# A helical minibinder on an ascorbate-specific EIIA protein

The target was the EIIA component of the ascorbate-specific phosphotransferase system from the Bacillus cereus group, possibly a single domain of it. All structures and binding effects described here were computational predictions, with no experimental measurements behind them.

Target sequence: MHEVFNTTMIHTADAVTSWEEAIRLSAKPLLKADKIENRYIDKMIENVYIMGPYIVIAPGLAFAHARPEDGVKSLGLSMLRLQNPVKFSEMAHHEVQIVLTLAAPDQNGHLELLSKLSQVFSEENAIQKILTFSEEDVVNFIKGE

Starting design: SDEESLEFLFAFLFSFLMSDLAEFLKEAKNADPEEKEKIQKKIKKAFDKFEKSVEEILKKNEQ

This is the structural model for those sequences.
Amino acid sequence: MHEVFNTTMIHTADAVTSWEEAIRLSAKPLLKADKIENRYIDKMIENVYIMGPYIVIAPGLAFAHARPEDGVKSLGLSMLRLQNPVKFSEMAHHEVQIVLTLAAPDQNGHLELLSKLSQVFSEENAIQKILTFSEEDVVNFIKGE
Amino acid sequence: SDEESLEFLFAFLFSFLMSDLAEFLKEAKNADPEEKEKIQKKIKKAFDKFEKSVEEILKKNEQ
Repeated sequence: MHEVFNTTMIHTADAVTSWEEAIRLSAKPLLKADKIENRYIDKMIENVYIMGPYIVIAPGLAFAHARPEDGVKSLGLSMLRLQNPVKFSEMAHHEVQIVLTLAAPDQNGHLELLSKLSQVFSEENAIQKILTFSEEDVVNFIKGE
Repeated sequence: SDEESLEFLFAFLFSFLMSDLAEFLKEAKNADPEEKEKIQKKIKKAFDKFEKSVEEILKKNEQ
């Protein structure tokens, strides 16, 4: 878990100008840690152009990812925290403050991580807690400590 | 709750299916009939993976 998600994988910004910038900033720690190739980021953005903002999986939360073949080197998870939301569309429920980026080298090897994330984000006020926590407390929250 | 957690987990899995379909729709745009047949097989595989992942989650949730 620590090699997958730690404080170096969290970035906090006041605001961004576009949802594309949000995806790029969210993915940057994975790129820096050599867990993805740059084309992975381009593919994530392209997928939203093709399919629409399906990555907005709940109010305030986007889950950015692409396919393993699109440039994943190793398993990693990163998080962007936005103090001010960004719109992924003109619809009100598509305002986002947390962008997770997942790099998964296979589709079946990460159900435990997804289960933990599901438990975390199903907690009451999960988004608000994450936005106010220290980076260390966010890591502990995701790990279930 | 367990129900809310399952909804998030389903949403995560569904989003993986969407990323596969995005690629396959892009490939299909100018595909000839032989390429379209290969793409249809890829689409079926993506749905099969999604179904198996859902079954796995439901089995774990019963335990």

The 63-residue binder lay against the target mainly through its first helix. Its Phe8, Leu9, Ala11, Phe12 and Phe16 covered a largely hydrophobic surface that included target Ile57, Phe63, Leu102, Leu114 and Phe121, and its Ser15 made a backbone hydrogen bond to target His65. Farther along, binder Asp20, Glu23 and Lys26 formed salt bridges with target Arg67, Lys43 and Glu46, respectively. From the second helix, Lys49 and Glu56 rested on target Gln107 and Leu111.

In each round, a script made one swap in the binder, and the result was compared with the parent, the best design up to that point.

## The second helix and the charged rim

Round 1 introduced Ser53Gly in the second helix, and the design ranked level with the parent. The serine had only grazed target Asn108, and glycine made no lasting contact. Elsewhere, binder Phe8 picked up target Ile57, Leu9 packed against target Ser118, and Lys49 hydrogen-bonded to target Gln107, to no net benefit. The parent was kept.

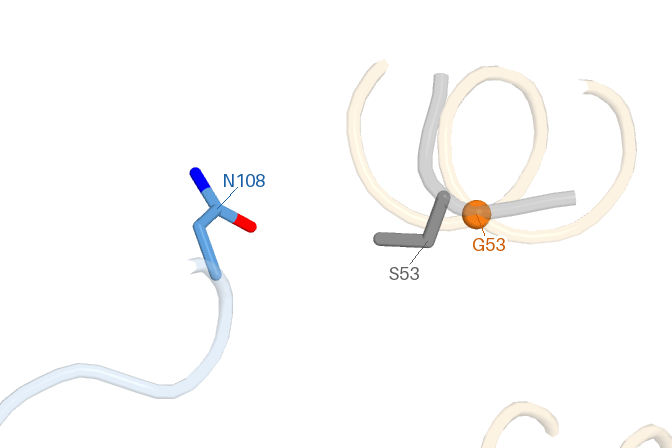
Ser53Gly beside target Asn108, with the old side chain in gray, the new one in orange and target residues in blue. The close-ups each come from a single predicted structure, whose polar contacts are dashed; only those that persist from model to model count as bonds in the text.

Lys26Arg, late in the first helix, was predicted to be tolerated in round 2. Arginine preserved the positive charge, and with it both the salt bridge to target Glu46 and the like-charge approach to target Lys43. Its packing moved from Glu46 to target Ile50, apparently an even exchange, and lysine stayed.

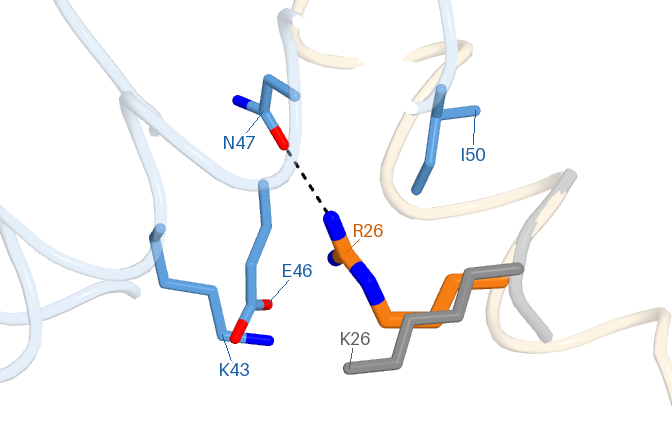
Lys26Arg with target Lys43, Glu46, Asn47 and Ile50.

## The hydrophobic face and its margins

In round 3, Phe12Met ranked higher and became the parent. This first-helix position sat in the middle of the hydrophobic surface, where phenylalanine had packed against target Ile57, Phe63, Leu114, Leu117 and Ser118. Methionine retained all of these except Leu117.

The surroundings adjusted too. Binder Ser5 gained a hydrogen bond to target Ser118 while Leu9 lost its backbone bond there, Phe8 traded target Ser122 for Ile57, and Lys49 met target Asn108. A flexible nonpolar chain may have fitted this surface more easily than a rigid ring, letting the helix settle differently.

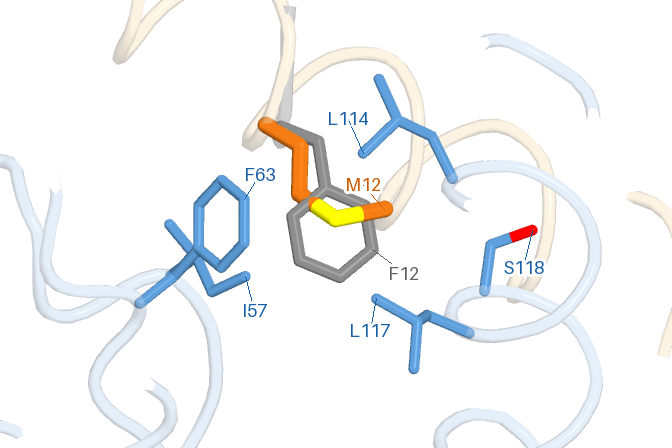
Phe12Met among target Ile57, Phe63, Leu114, Leu117 and Ser118.

Round 4 repeated Lys26Arg on the Met12 parent and left the ranking essentially unchanged. As before, arginine paired with target Glu46, lay near target Lys43 and leaned on target Ile50. The swap was not carried forward.

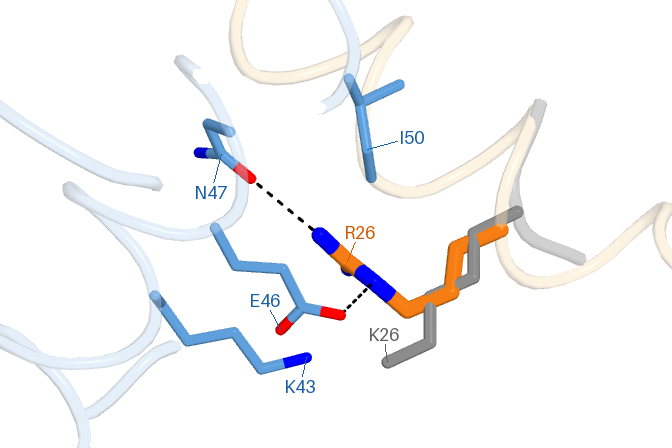
Lys26Arg on the Met12 parent, with target Lys43, Glu46, Asn47 and Ile50.

Ser5Ala, near the start of the first helix, was predicted to be tolerated in round 5. The serine's hydrogen bond to target Ser118 gave way to simple packing on the same residue. That suggested the bond was worth little, as is common at an interface edge where water competes for hydroxyl groups. Serine was retained.

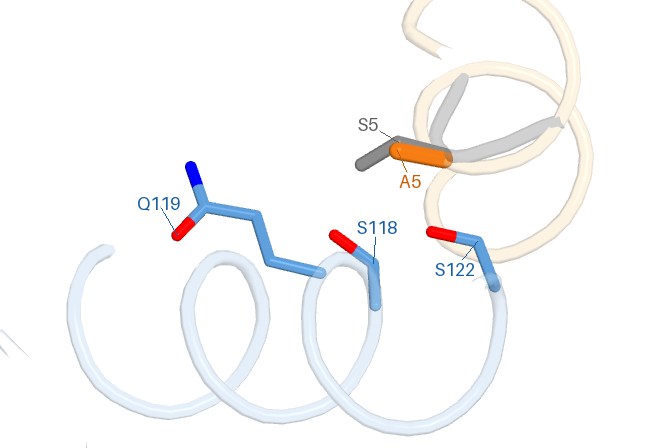
Ser5Ala near target Ser118, Gln119 and Ser122.

Round 6 made Phe16Ala in the middle of the first helix, and the design ranked far lower. The ring had nestled among target Phe63, His65, Leu102, Gln107 and Leu114. Alanine lost all that packing and offered only a backbone hydrogen bond to His65, while binder Ser19 gained a contact with target Ala66. A methyl group probably left the pocket largely empty, and the swap was dropped.

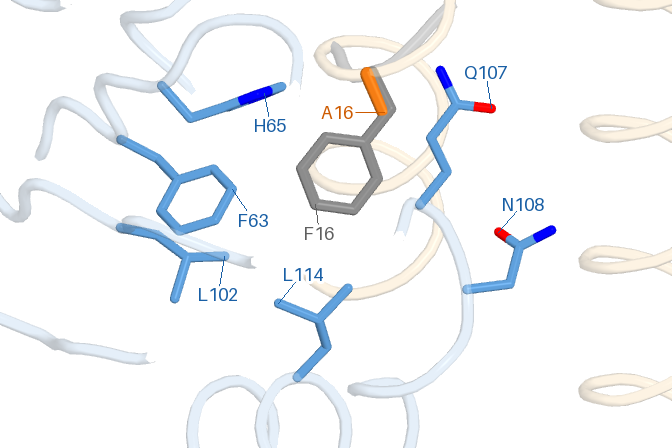
Phe16Ala with target Phe63, His65, Leu102, Gln107 and Leu114.

Glu4Asp, in round 7, ranked alongside the parent. At the beginning of the first helix, either acid merely brushed target Ser122, so shortening the side chain had little to disturb. Glutamate stayed.

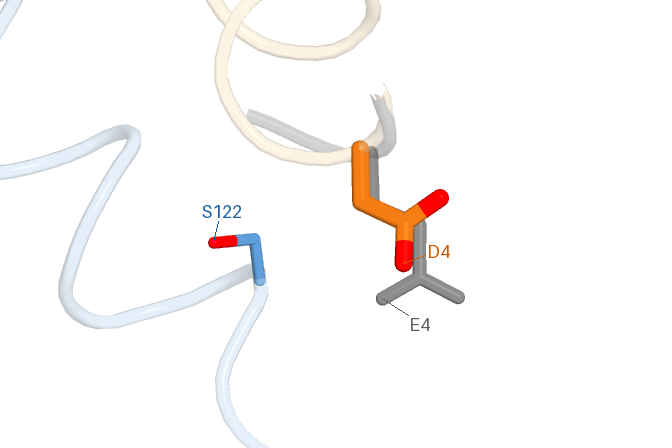
Glu4Asp beside target Ser122.

For round 8, Glu56Thr in the second helix was predicted to be tolerated. Threonine rested on target Leu111 just as glutamate had. A leucine has no charge to pair with, so the contact presumably needed only some nonpolar surface, which both residues supplied. The parent was unchanged.

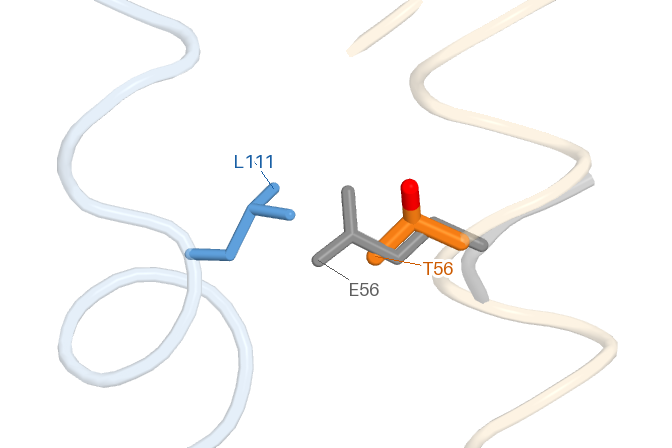
Glu56Thr against target Leu111.

## The central pocket and the start of the first helix

The ranking held steady with Ser19Ala in round 9. Both side chains sat on the first helix in only glancing contact with target Asn47, Tyr54, His65, Ala66 and Arg67. Despite these many polar neighbors, the hydroxyl appeared to contribute little. The swap was not adopted.

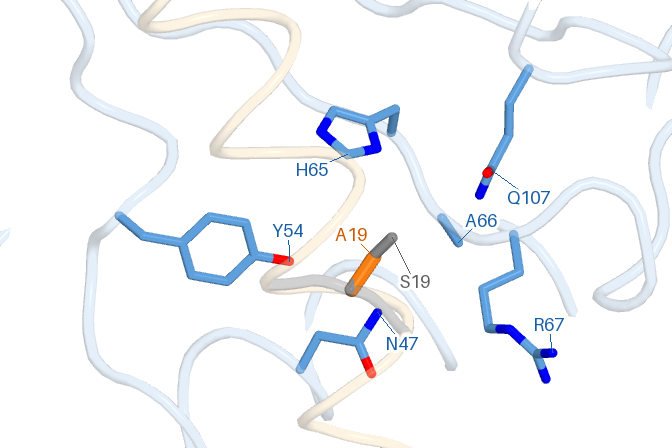
Ser19Ala surrounded by target Asn47, Tyr54, His65, Ala66 and Arg67.

Phe16Thr was predicted to be severely damaging in round 10. Threonine hydrogen-bonded to target His65 but reproduced none of the ring's packing in the pocket. The disturbance spread along the binder: Ser15 lost its backbone bond to His65, Met12 left target Ser118, and Phe8 shifted from target Ile57 to Ser122. As with alanine, a polar bond seemed a poor substitute for buried hydrophobic bulk, and phenylalanine remained.

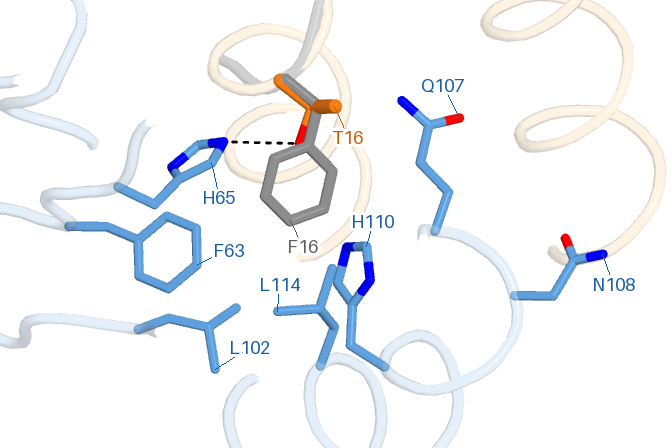
Phe16Thr with target Phe63, His65, Leu102, Gln107 and Leu114.

Round 11 brought Phe8Ile, early in the first helix, which was predicted to be advantageous. Phenylalanine had spread across target Ile57, Ala58, Leu61, Ser118 and Phe121. Isoleucine gave up Ile57 and Leu61, kept the rest and added target Ser122. Nearby, binder Ser5 packed on target Gln119 and hydrogen-bonded to its backbone, while Met12 lost its contact with Ser118.

The more compact hydrophobic side chain may have let this end of the binder sit closer to the target helix bearing Gln119 and Ser122. The design carrying Ile8 and Met12 became the parent.

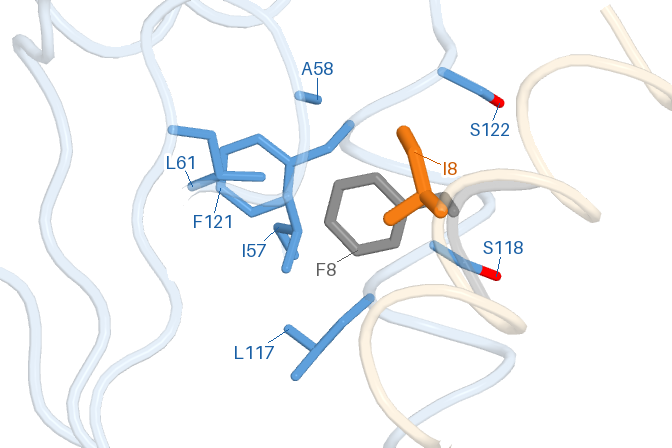
Phe8Ile among target Ile57, Ala58, Leu61, Ser118, Phe121 and Ser122.

With Glu3Leu in round 12, the design ranked neither higher nor lower. Neither residue made a lasting target contact from this spot at the tip of the first helix, so the added hydrophobic surface had nothing on the target to cover. Glutamate was kept.

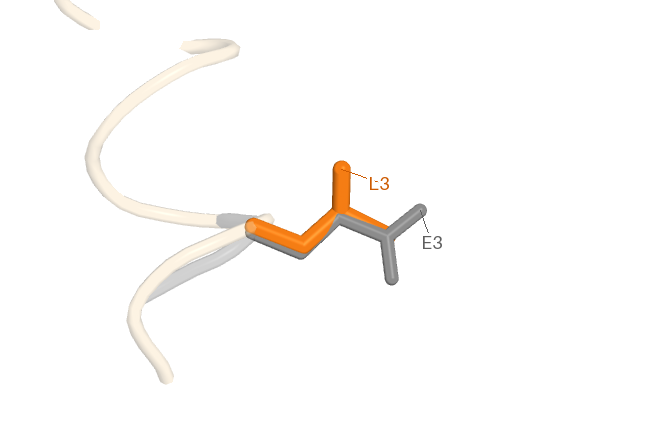
Glu3Leu, with no target residue close enough to be drawn.

## The edges of the first helix

Round 13 applied Lys26Arg to the Ile8 parent, and it was again predicted to be tolerated. The salt bridge to target Glu46 and the nearness to target Lys43 persisted, though this time arginine made no packing contact. The two basic residues looked interchangeable in every background tried, and lysine remained.

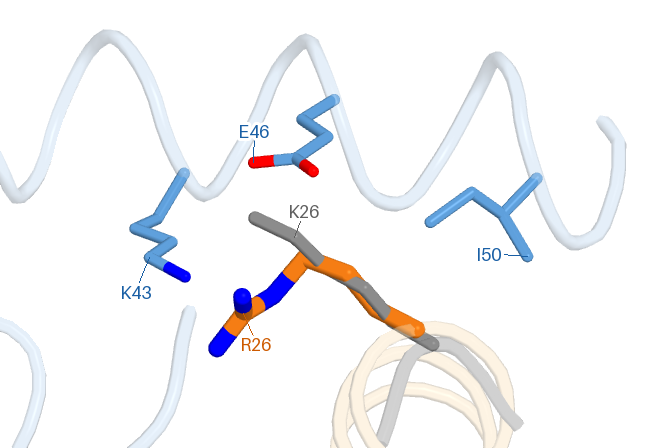
Lys26Arg on the Ile8 parent, with target Lys43, Glu46 and Ile50.

Ala11Arg ranked on a par with the parent in round 14. Both residues packed on target Ile57 from the flank of the first helix. Arginine could plausibly lay its aliphatic stem on the isoleucine and leave its charge in solvent, but it found no new partner and was not taken forward.

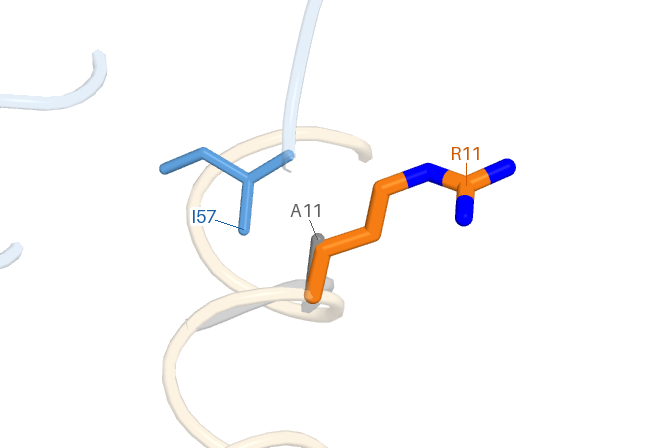
Ala11Arg against target Ile57.

Round 15 returned to Ser5Ala, now alongside Ile8, with no appreciable change in rank. Alanine kept the backbone hydrogen bond to target Ser118 and the packing on target Gln119, but lost the hydroxyl's bonds to Ser118 and the Gln119 backbone. This argued against those side-chain bonds being the source of the gain in round 11. The parent stood.

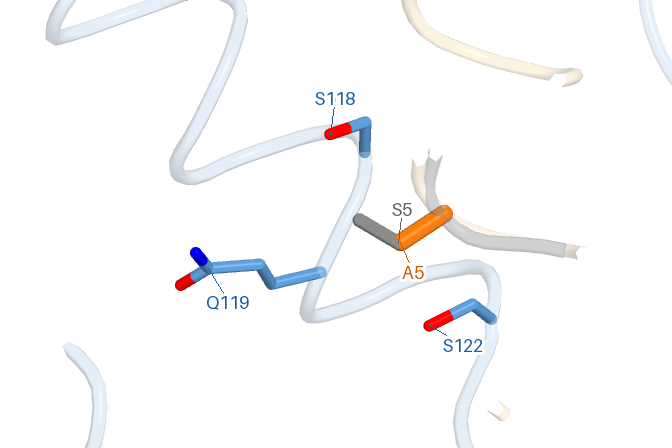
Ser5Ala on the Ile8 parent, near target Ser118, Gln119 and Ser122.

## Around target Arg67, His65 and Met51

In round 16, Asp20Gln ranked lower. Aspartate, just past the middle of the first helix, had formed a salt bridge with target Arg67, whereas neutral glutamine only packed against it. Binder Ser15 also lost its packing on target His65. New hydrogen bonds from binder Ser19 to target Tyr54 and His65, and a contact from Leu25 to target Met51, did not compensate. The lost charge pairing was the likeliest cause, and aspartate was retained.

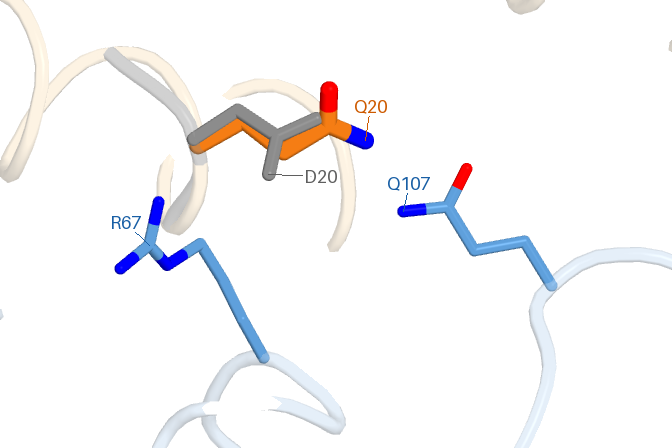
Asp20Gln with target Arg67 and Gln107.

Phe16Trp was predicted to be damaging in round 17, though less so than alanine or threonine had been. The larger ring kept target His65, Leu102 and Gln107 and reached target Ala104, but no longer touched target Phe63 or Leu114. Binder Lys49 also came away from target Asn108. Tryptophan seemed to fill part of the pocket without seating as phenylalanine did, so it was set aside.

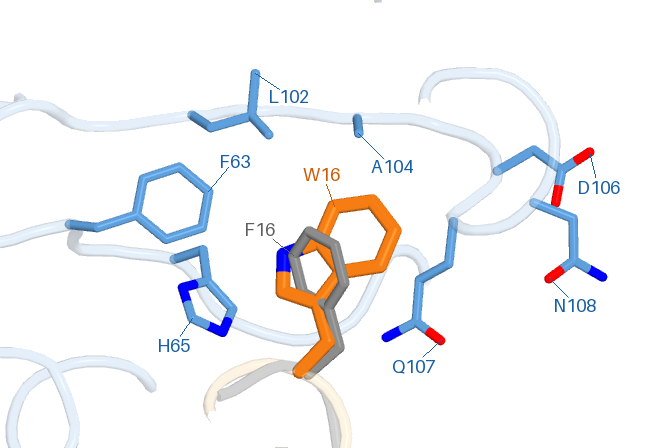
Phe16Trp with target Phe63, His65, Leu102, Ala104 and Gln107.

Leu25Phe, late in the first helix, ranked about equal to the parent in round 18. Leucine had only skimmed target Met51, and phenylalanine packed against it more fully. Although aromatic rings generally pair well with methionine, this contact was perhaps too peripheral to matter. Leucine stayed.

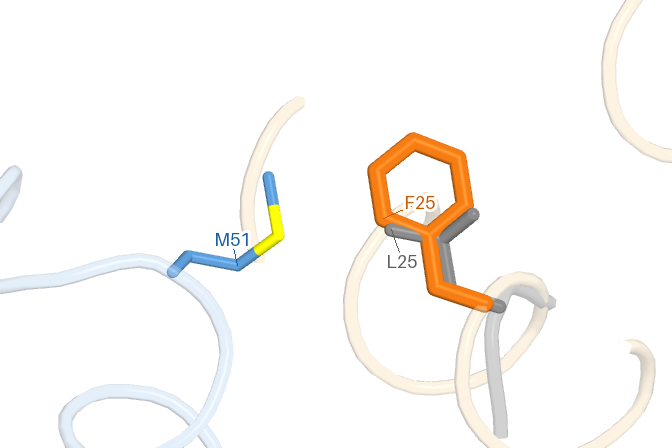
Leu25Phe beside target Met51.

Round 19 made Leu21Ser, also in the first helix, and the design ranked lower. The direct contacts did not explain this, since leucine had hardly touched target Met51 and serine packed on it. However, neighboring Asp20 went from a salt bridge with target Arg67 to mere packing, and binder Ser15 lost its packing on target His65, echoing round 16. Binder Lys26 and Ser53 gained contacts with target Ile50 and Leu111. Leucine may have helped hold this stretch of helix in position, and it was kept.

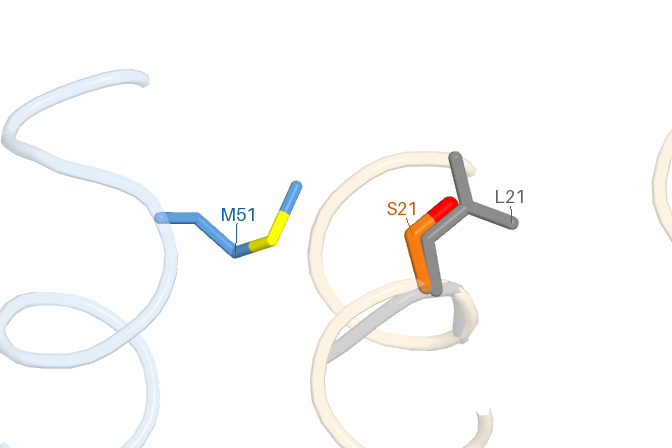
Leu21Ser beside target Met51.

## The resulting complex

The best design overall was the one from round 11, carrying Phe8Ile and Phe12Met. It ranked higher than the starting design, and its interface was predicted with confidence.

Final design: SDEESLEILFAMLFSFLMSDLAEFLKEAKNADPEEKEKIQKKIKKAFDKFEKSVEEILKKNEQ

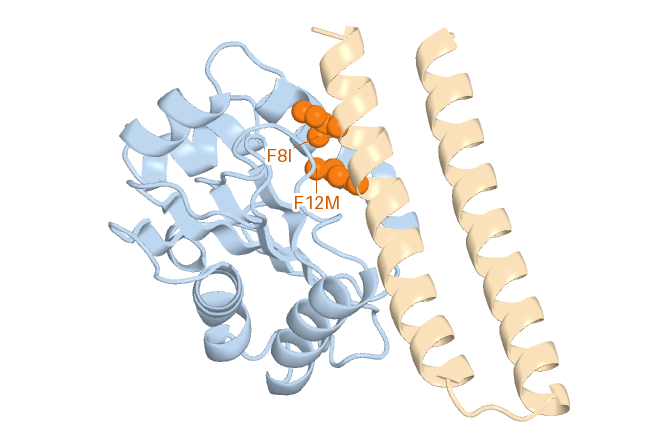
The whole final complex, with the target in pale blue, the binder in pale orange and the changed side chains, Ile8 and Met12, as orange spheres.

## What this target wants from a binder

The predictions favored a helix that laid well-fitted hydrophobic side chains along the target at binder positions 8, 12 and 16. Position 16 did best with phenylalanine, which alone among the residues tried reached target Phe63 and Leu114. Small residues there were predicted to be very damaging, and tryptophan also ranked lower. Aromatic rings were not preferred everywhere: the models favored flexible methionine at position 12, over target Ile57, Phe63 and Leu114, and compact isoleucine at position 8, against target Ala58 and Phe121.

Beyond that core, the predictions favored an acid at binder position 20 to pair with target Arg67, and leucine over serine at position 21. Both swaps that broke that salt bridge ranked lower. Binder Ser15 against target His65 and Glu23 against target Lys43 belonged to the final interface but were never varied.

Either lysine or arginine served at position 26, opposite target Glu46, and the swaps tried at positions 3, 4, 5, 11, 19, 25, 53 and 56 made little predicted difference. Above all, the predictions weighed against giving up the pocket packing or the Arg67 salt bridge in exchange for extra hydrogen bonds.